Scientist: The target is a CheW-like domain-containing protein from Vibrio: MKQLIAQGKDVSHIDGHSRQYLTFSVAHQVMAISILDVKEIIELSDMTRVPMTSQEIRGVINLRGNVVPVVDLPFRLLGTPAKLSKRSCIVFVETEHNEEHNLVGMMVDNVREILDIADQQLQSPPEFGTDIANEYIHHMARYDEDFITLLNINRVLTLEEISQHQSALEHLPEVVHA

The starting minibinder is: MRYSMELQPRFDEREGEVIVLVAGYREDDDGRRELRSAMNLDPSDTLDSVIERLEENGRDEFIEVFEENWDEVRRELQ

Folding the sequences together gives this model.
């Protein structure tokens, strides 16, 4: 049992007996990712707009010397551009592709909380009939009266997947890289 | 306005080291907490590096709570 308490501020240590997820809002739906993938959350800030062909990449941001692409997550998942507000945040996550790790920002409408979700609350995603492509869903979690969509960020945020929204052109071998 | 943090240490199998997710909350007038900041720290992080990140992230309000509790954060990183 560990708890840090600052004067006028509270610090606590959470017991590690359950899997923990960062929850956030995307187009009025609650979604989550494993807290292990979260690197950092920042308030929405000015981004350098890059002349990109894809609407899914909102821009890039310089995070301590690294140029990090920021994905419009509502648009990537649901085709609805992010609605900017005072609650908008960028969640930086580390993804893995071919044993390479990449830092990617996700623009979300609002961060919510960190939840402990027991494995018995997890359910397989529906085989079809969701608004979100099934490959982007890791599990569904029952929580109160609702379900939380646990995203498969390695499928949602792979740089290859994002860049390959030009993927209709991949039928041409040795496609020129942008 | 009250600010707090929660520490969630984990072992990073890939790097063979402990990392700590620090979640920063702001407490409103009703006593409800809003998650406002989160960052993963590893053993190479120092108080100075954390303060710099907080400033860059627009989260200056959490600097004091890190300053006051750095010894515990550092302990969790070891």
């Amino acid at each position: 049992m560990k708890q840090l308490i600052a004067q006028g501020k509270d610090v606590s240590h959470i017991d590690g007996h359950s899997r923990q997820y960062l929850t956030f809002s995307v187009a009025h739906q609650v979604m989550a990712i494993s807290i292990l993938d979260v690197k950092e959350i920042i308030e929405l800030s000015d981004m350098t707009r890059v002349p990109m062909t894809s609407q899914e990449i909102r821009g890039v941001i310089n995070l301590r010397g690294n140029v990090v692409p920021v994905v419009d997550l509502p648009f990537r998942l649901l085709g609805t551009p992010a609605k900017l507000s005072k609650r908008s945040c960028i969640v930086f996550v580390e993804t893995e592709h071919n044993e390479e790790h990449n830092l990617v920002g996700m623009m979300v409408d609002n961060v919510r909380e960190i939840l402990d979700i027991a494995d018995q609350q997890l359910q397989s995603p529906p085989e079809f009939g969701t608004d979100i492509a099934n490959e982007y869903i890791h599990h569904m979690a029952r929580y109160d009266e609702d379900f939380i969509t646990l995203l498969n960020i390695n499928r949602v945020l792979t740089l290859e997947e994002i860049s390959q929204h030009q993927s209709a052109l991949e039928h041409l071998p040795e496609v020129v890289h942008a | 306005m009250r600010y707090s943090m929660e520490l969630q240490p984990r072992f990073d199998e890939r790097e063979g080291e402990v990392i700590v997710l620090v979640a920063g909350y702001r407490e409103d007038d009703d006593g409800r907490r809003e998650l406002r900041s989160a960052m993963n720290l590893d053993p190479s992080d120092t108080l100075d590096s954390v303060i710099e990140r907080l400033e860059e992230n627009g989260r200056d309000e959490f600097i004091e709570v890190f300053e006051e509790n750095w010894d515990e954060v550092r302990r969790e990183l070891q």

Colleague: All structures and effects on binding here are computed, not measured.

Scientist: Binder M5, in strand 1, has no steady target contact. Should I expect M5L to boost binding?

Colleague: Yes, a boost is predicted, and this mutant becomes the incumbent. Leucine packs against target L4 and forms a backbone hydrogen bond with target I5. The pose shifts, and binder N57 gains a backbone bond to target E43. Leucine may help the strands pair.

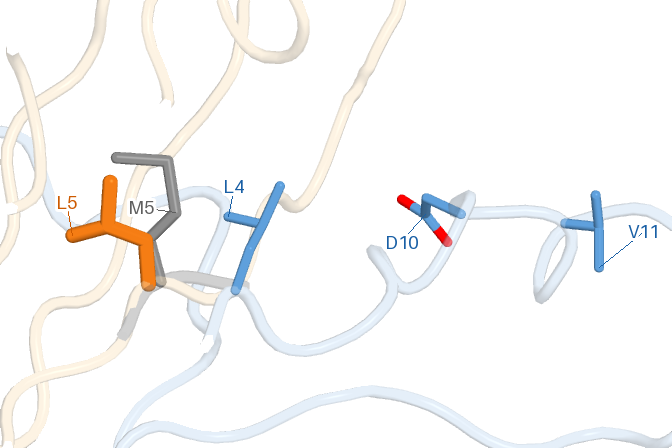
M5L near target L4, D10 and V11, with the old side chain gray, the new one orange and target residues blue. These views use one predicted model apiece and draw its polar contacts as dashes; the text follows the consensus of the predictions, so the two can differ.

Scientist: Binder Y25, in strand 2, only grazes target I114. With Y25I, would the complex be more or less stable?

Colleague: Much less stable, by prediction. No reliable pose emerges, which losing so faint a contact doesn't explain.

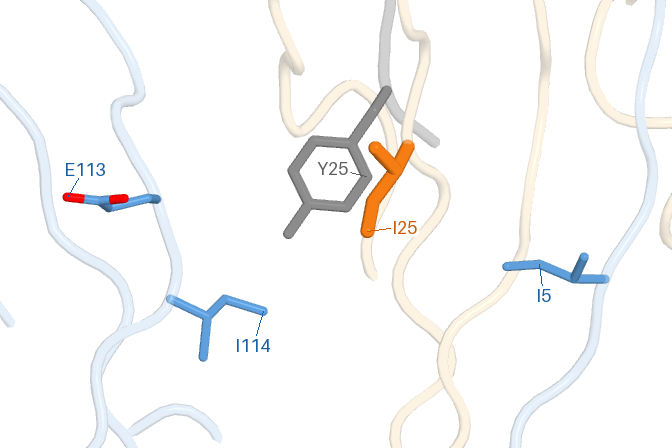
Y25I near target I5, E113 and I114.

Scientist: Binder E76, in helix 2, hydrogen-bonds to target Q7. Is binding diminished with E76F?

Colleague: No, predicted binding is about the same, so the incumbent stays. Phenylalanine finds no lasting contact, while binder L5 and L7 gain packing against target I5. The hydrogen bond seems dispensable.

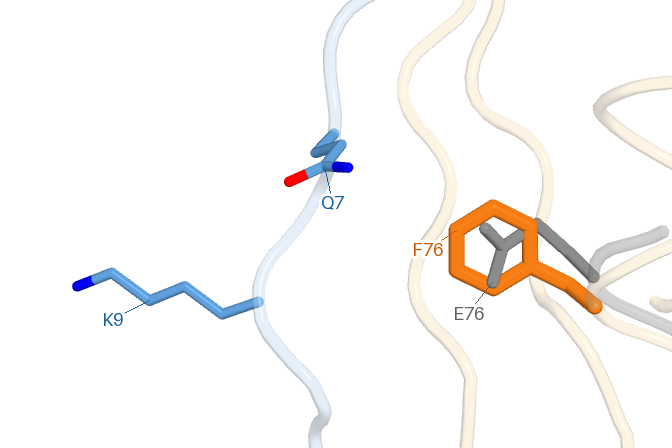
E76F near target Q7 and K9.

Scientist: Binder M39, in strand 3, packs against target E40. How would you classify the effect of M39A on binding?

Colleague: As a predicted decrease. Alanine just brushes target K39 and E40, and binder L35 and N57 each lose a contact. Methionine's bulk probably helps seat this strand.

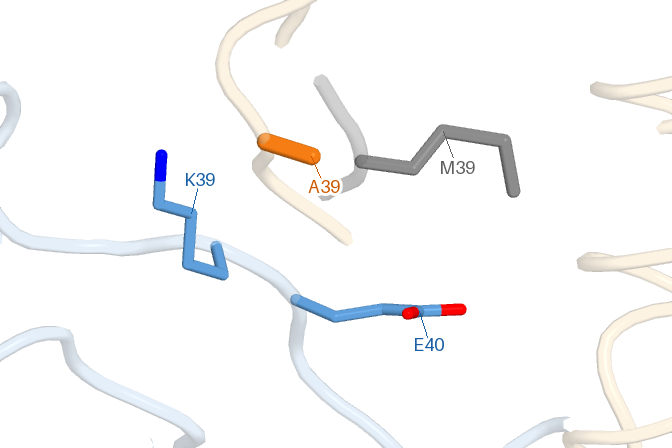
M39A near target K39 and E40.

Scientist: Binder R59, in a loop, packs against target E43 and forms a salt bridge with it. Where does R59K stand against the incumbent?

Colleague: Behind it in predicted binding. Lysine keeps the bridge but loses the packing. The pose shifts, and binder R36 also bridges to target E43, while binder N57 loses its backbone bond there. Arginine's broad, flat tip seems to matter beyond its charge.

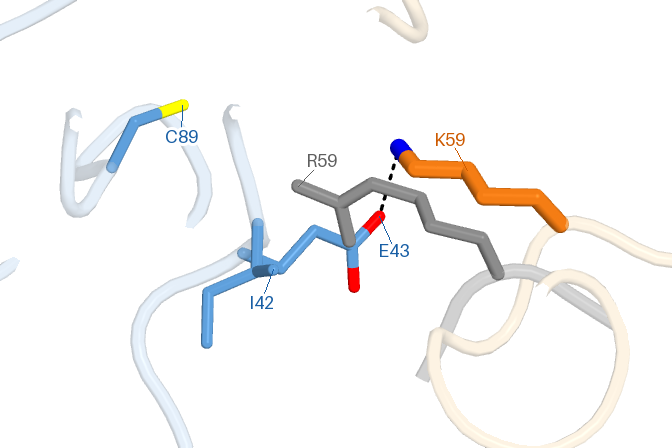
R59K near target I42, E43 and C89.

Scientist: Binder E72, in helix 2, rests against target L4. Does E72I weaken binding?

Colleague: No, computed binding looks unaffected. Isoleucine only skims target I5 and Q7, suggesting a peripheral position.

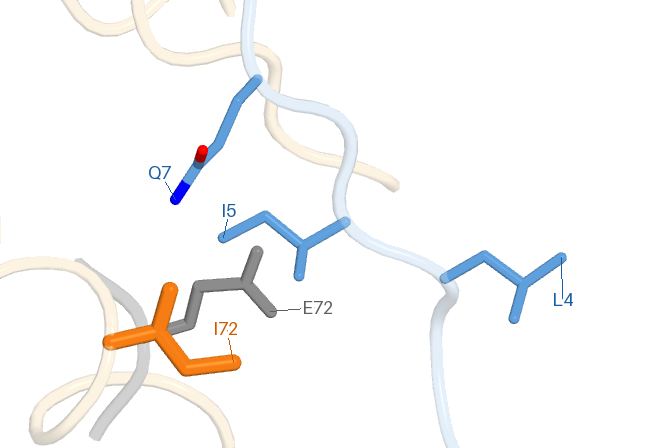
E72I near target L4, I5 and Q7.

Scientist: Binder Q8, in strand 1, packs against target G8 and hydrogen-bonds to target Q20. Is Q8H likely to boost binding?

Colleague: Yes, a large boost is predicted, making this the incumbent. Histidine keeps the hydrogen bond and packs against target I35 and I114. Binder Y25 also gains contacts with target E113 and I114. The ring probably satisfies a polar partner while covering hydrophobic surface.

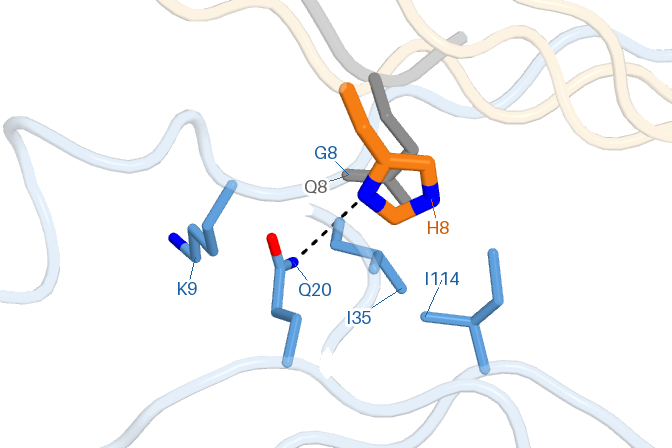
Q8H near target G8, K9, Q20, I35 and I114.

Scientist: Binder L35, in strand 3, packs against target V111, R112 and E113, with a backbone bond to R112. Would L35M make the complex more or less stable?

Colleague: About equally stable in the prediction, so leucine stays. Methionine loses the backbone bond but packs against target L22, V111, E113 and I114. Elsewhere, binder Y25 loses contacts while binder R10, R36 and R59 gain some. A flexible hydrophobic chain apparently fits too.

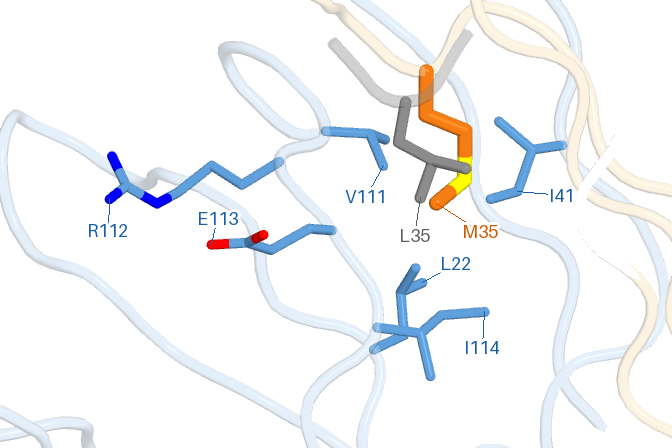
L35M near target L22, I41 and V111 through I114.

Scientist: Binder Y25 now packs against target E113 and hydrogen-bonds to the backbone of target I114. Does Y25I diminish binding in this setting?

Colleague: Yes, predicted binding is diminished. Isoleucine makes no consistent contact, probably because it lacks tyrosine's reach and hydroxyl. Since it also hurt when tyrosine hardly touched the target, the ring may support the binder's shape too.

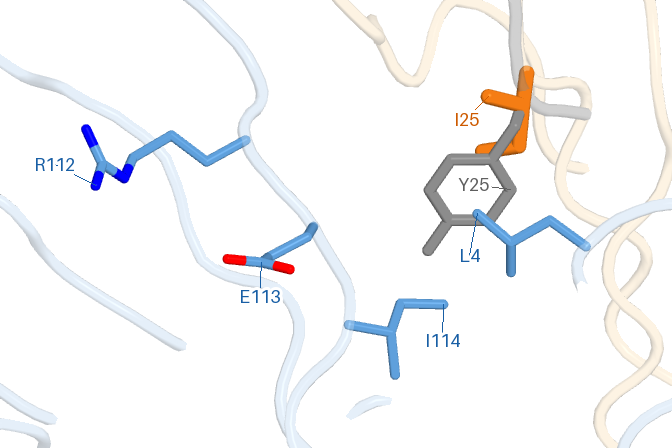
Y25I near target L4, R112, E113 and I114.

Scientist: Binder S4, in strand 1, lies against target L4. Does S4I leave binding increased, decreased or unchanged?

Colleague: Essentially unchanged, as modelled. Isoleucine only brushes target L4 and A6, so its extra hydrophobic surface seems to go unused.

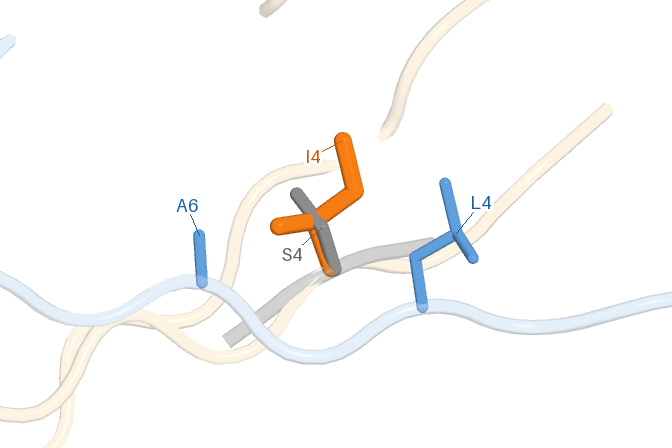
S4I near target L4 and A6.

Scientist: Binder L21, in strand 2, packs against target I35 and V38. Where does L21I stand?

Colleague: Far behind the incumbent in predicted binding. Isoleucine retains target I35 but loses V38. It branches closer to the backbone than leucine, which probably fits this hydrophobic patch poorly.

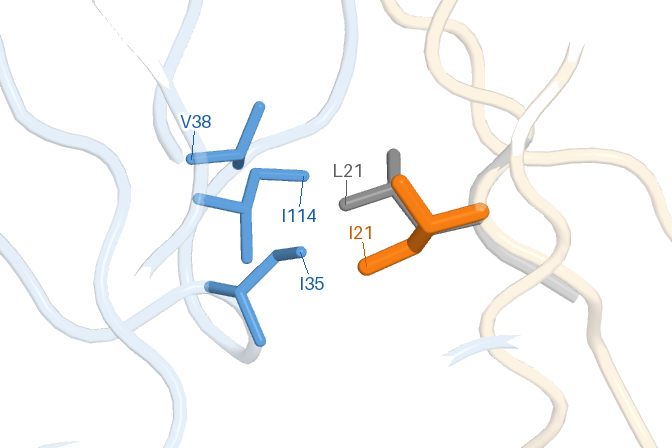
L21I near target I35, V38 and I114.

Scientist: Back at binder L35, which lies along target V111 to E113, does L35F weaken binding?

Colleague: Yes, a large loss is predicted. Phenylalanine packs against target I41, C89 and V111, giving up R112 and E113, and binder Y25 loses its contacts. Methionine was tolerated despite similar losses at Y25, so the rigid, bulky ring is the likelier problem.

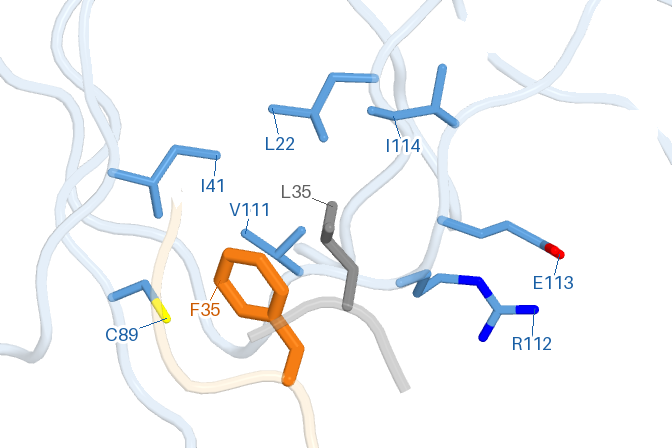
L35F near target L22, I41, C89 and V111 through I114.

Scientist: Should I expect a boost from S4V, at the binder serine touching target L4?

Colleague: No, expect no real change. Valine makes only glancing contact with target L4 and, like isoleucine, seems to add nothing.

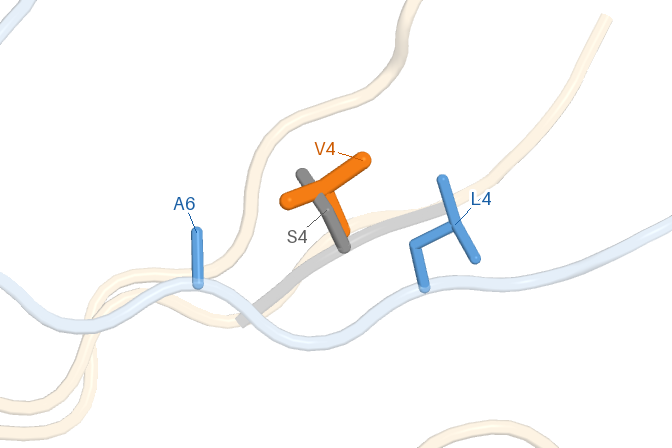
S4V near target L4 and A6.

Scientist: If L35E replaced the binder leucine against target V111 to E113, would the complex be more or less stable?

Colleague: Far less stable, by prediction, with no dependable pose. Glutamate would put a negative charge among hydrophobic residues and near target E113, a plausible cause.

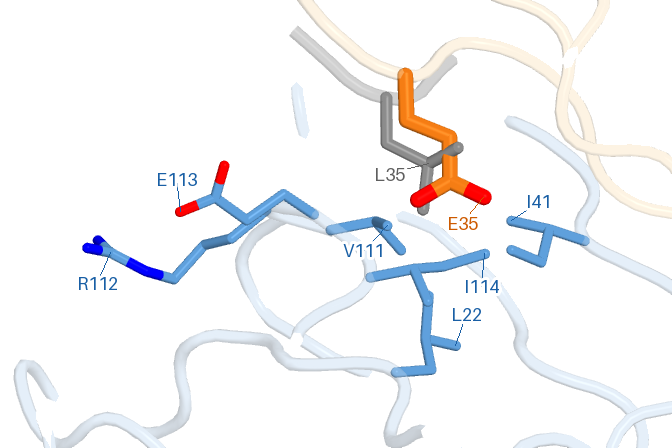
L35E near target L22, I41 and V111 through I114.

Scientist: Binder L7, in strand 1, makes backbone hydrogen bonds with target A6 and G8. Is binding diminished with L7R?

Colleague: No, it is predicted to stay about level. Arginine loses those bonds and just grazes target K9, while binder L35 gains packing against target I114. The contacts don't readily explain this tolerance.

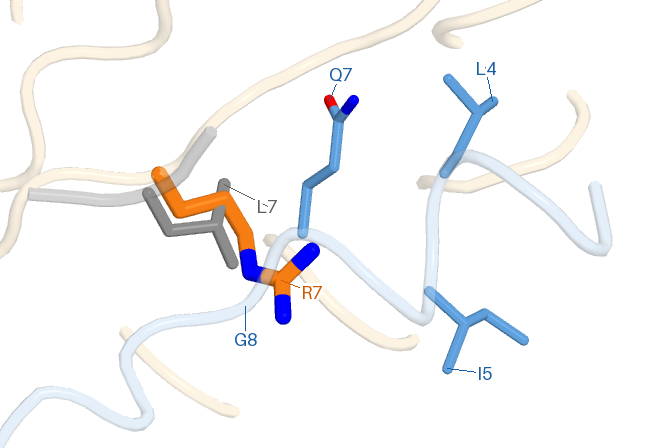
L7R near target L4, I5, Q7 and G8.

Scientist: Binder E6, also in strand 1, packs against target A6 and bonds to its backbone. How would you classify E6Y?

Colleague: Predicted binding is decreased. Tyrosine keeps the packing but loses the backbone bond. The ring may disturb strand pairing, though L7R lost such bonds without cost.

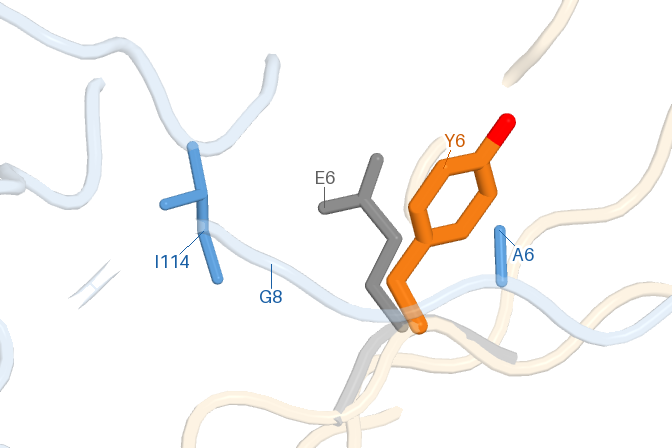
E6Y near target A6, G8 and I114.

Scientist: Binder N40, in strand 3, hydrogen-bonds to the backbone of target V38 and K39. Where does N40R stand?

Colleague: Ahead in predicted binding, so it becomes the incumbent. Arginine keeps both bonds, adds one to the backbone of target L36, and forms a salt bridge with target E94. It also packs against target K39, while binder R10 and R14 no longer sit close to that like charge. Its reach and extra hydrogen-bond donors probably outweigh its own repulsion from K39.

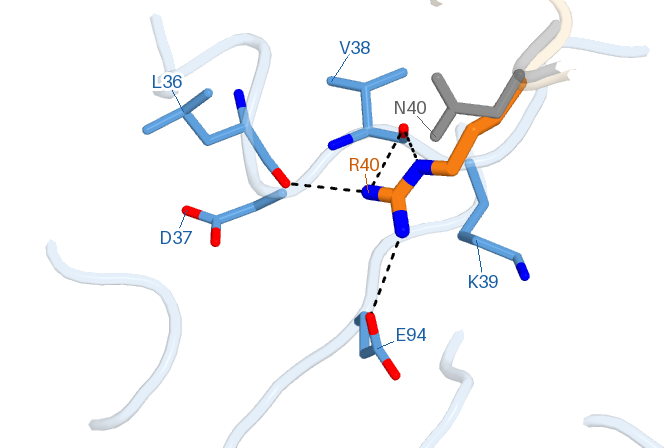
N40R near target L36, D37, V38, K39 and E94.

Scientist: Which design is best overall?

Colleague: M5L/Q8H/N40R, predicted to bind far better than the start, with a confidently modelled interface: MRYSLELHPRFDEREGEVIVLVAGYREDDDGRRELRSAMRLDPSDTLDSVIERLEENGRDEFIEVFEENWDEVRRELQ

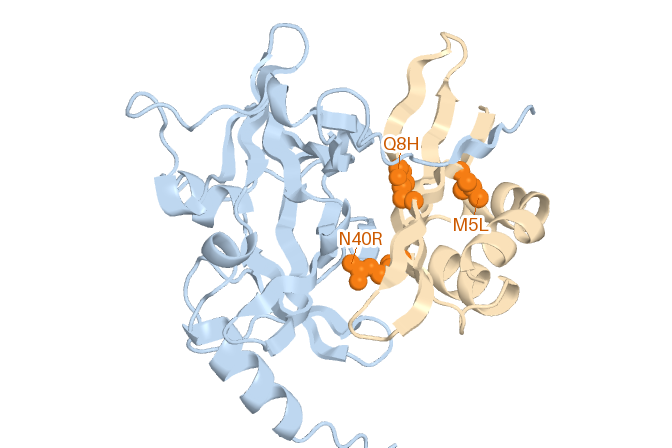
The final complex, with the target pale blue, the binder pale orange and side chains that differ from the start as orange spheres.

Scientist: What does this target want from a binder?

Colleague: The predictions favor binder strands that pair with the target's backbone around L4 to G8, K39 to I41, and R112. Hydrophobic shape matters: leucine at binder 5 beside target L4, leucine at 21 against target I35 and V38, and leucine or methionine at 35 against target V111.

They also favor histidine at binder 8, linking target Q20 with I35 and I114, tyrosine at 25 beside target E113 and I114, and methionine at 39 against target E40. Arginines at binder 40 and 59 suit target E94 and E43. Binder 4, 7, 72 and 76 tolerate the changes tried, without gain.

The changes to avoid, by these predictions, are isoleucine at binder 21 or 25, phenylalanine or glutamate at 35, alanine at 39, lysine at 59 and tyrosine at 6.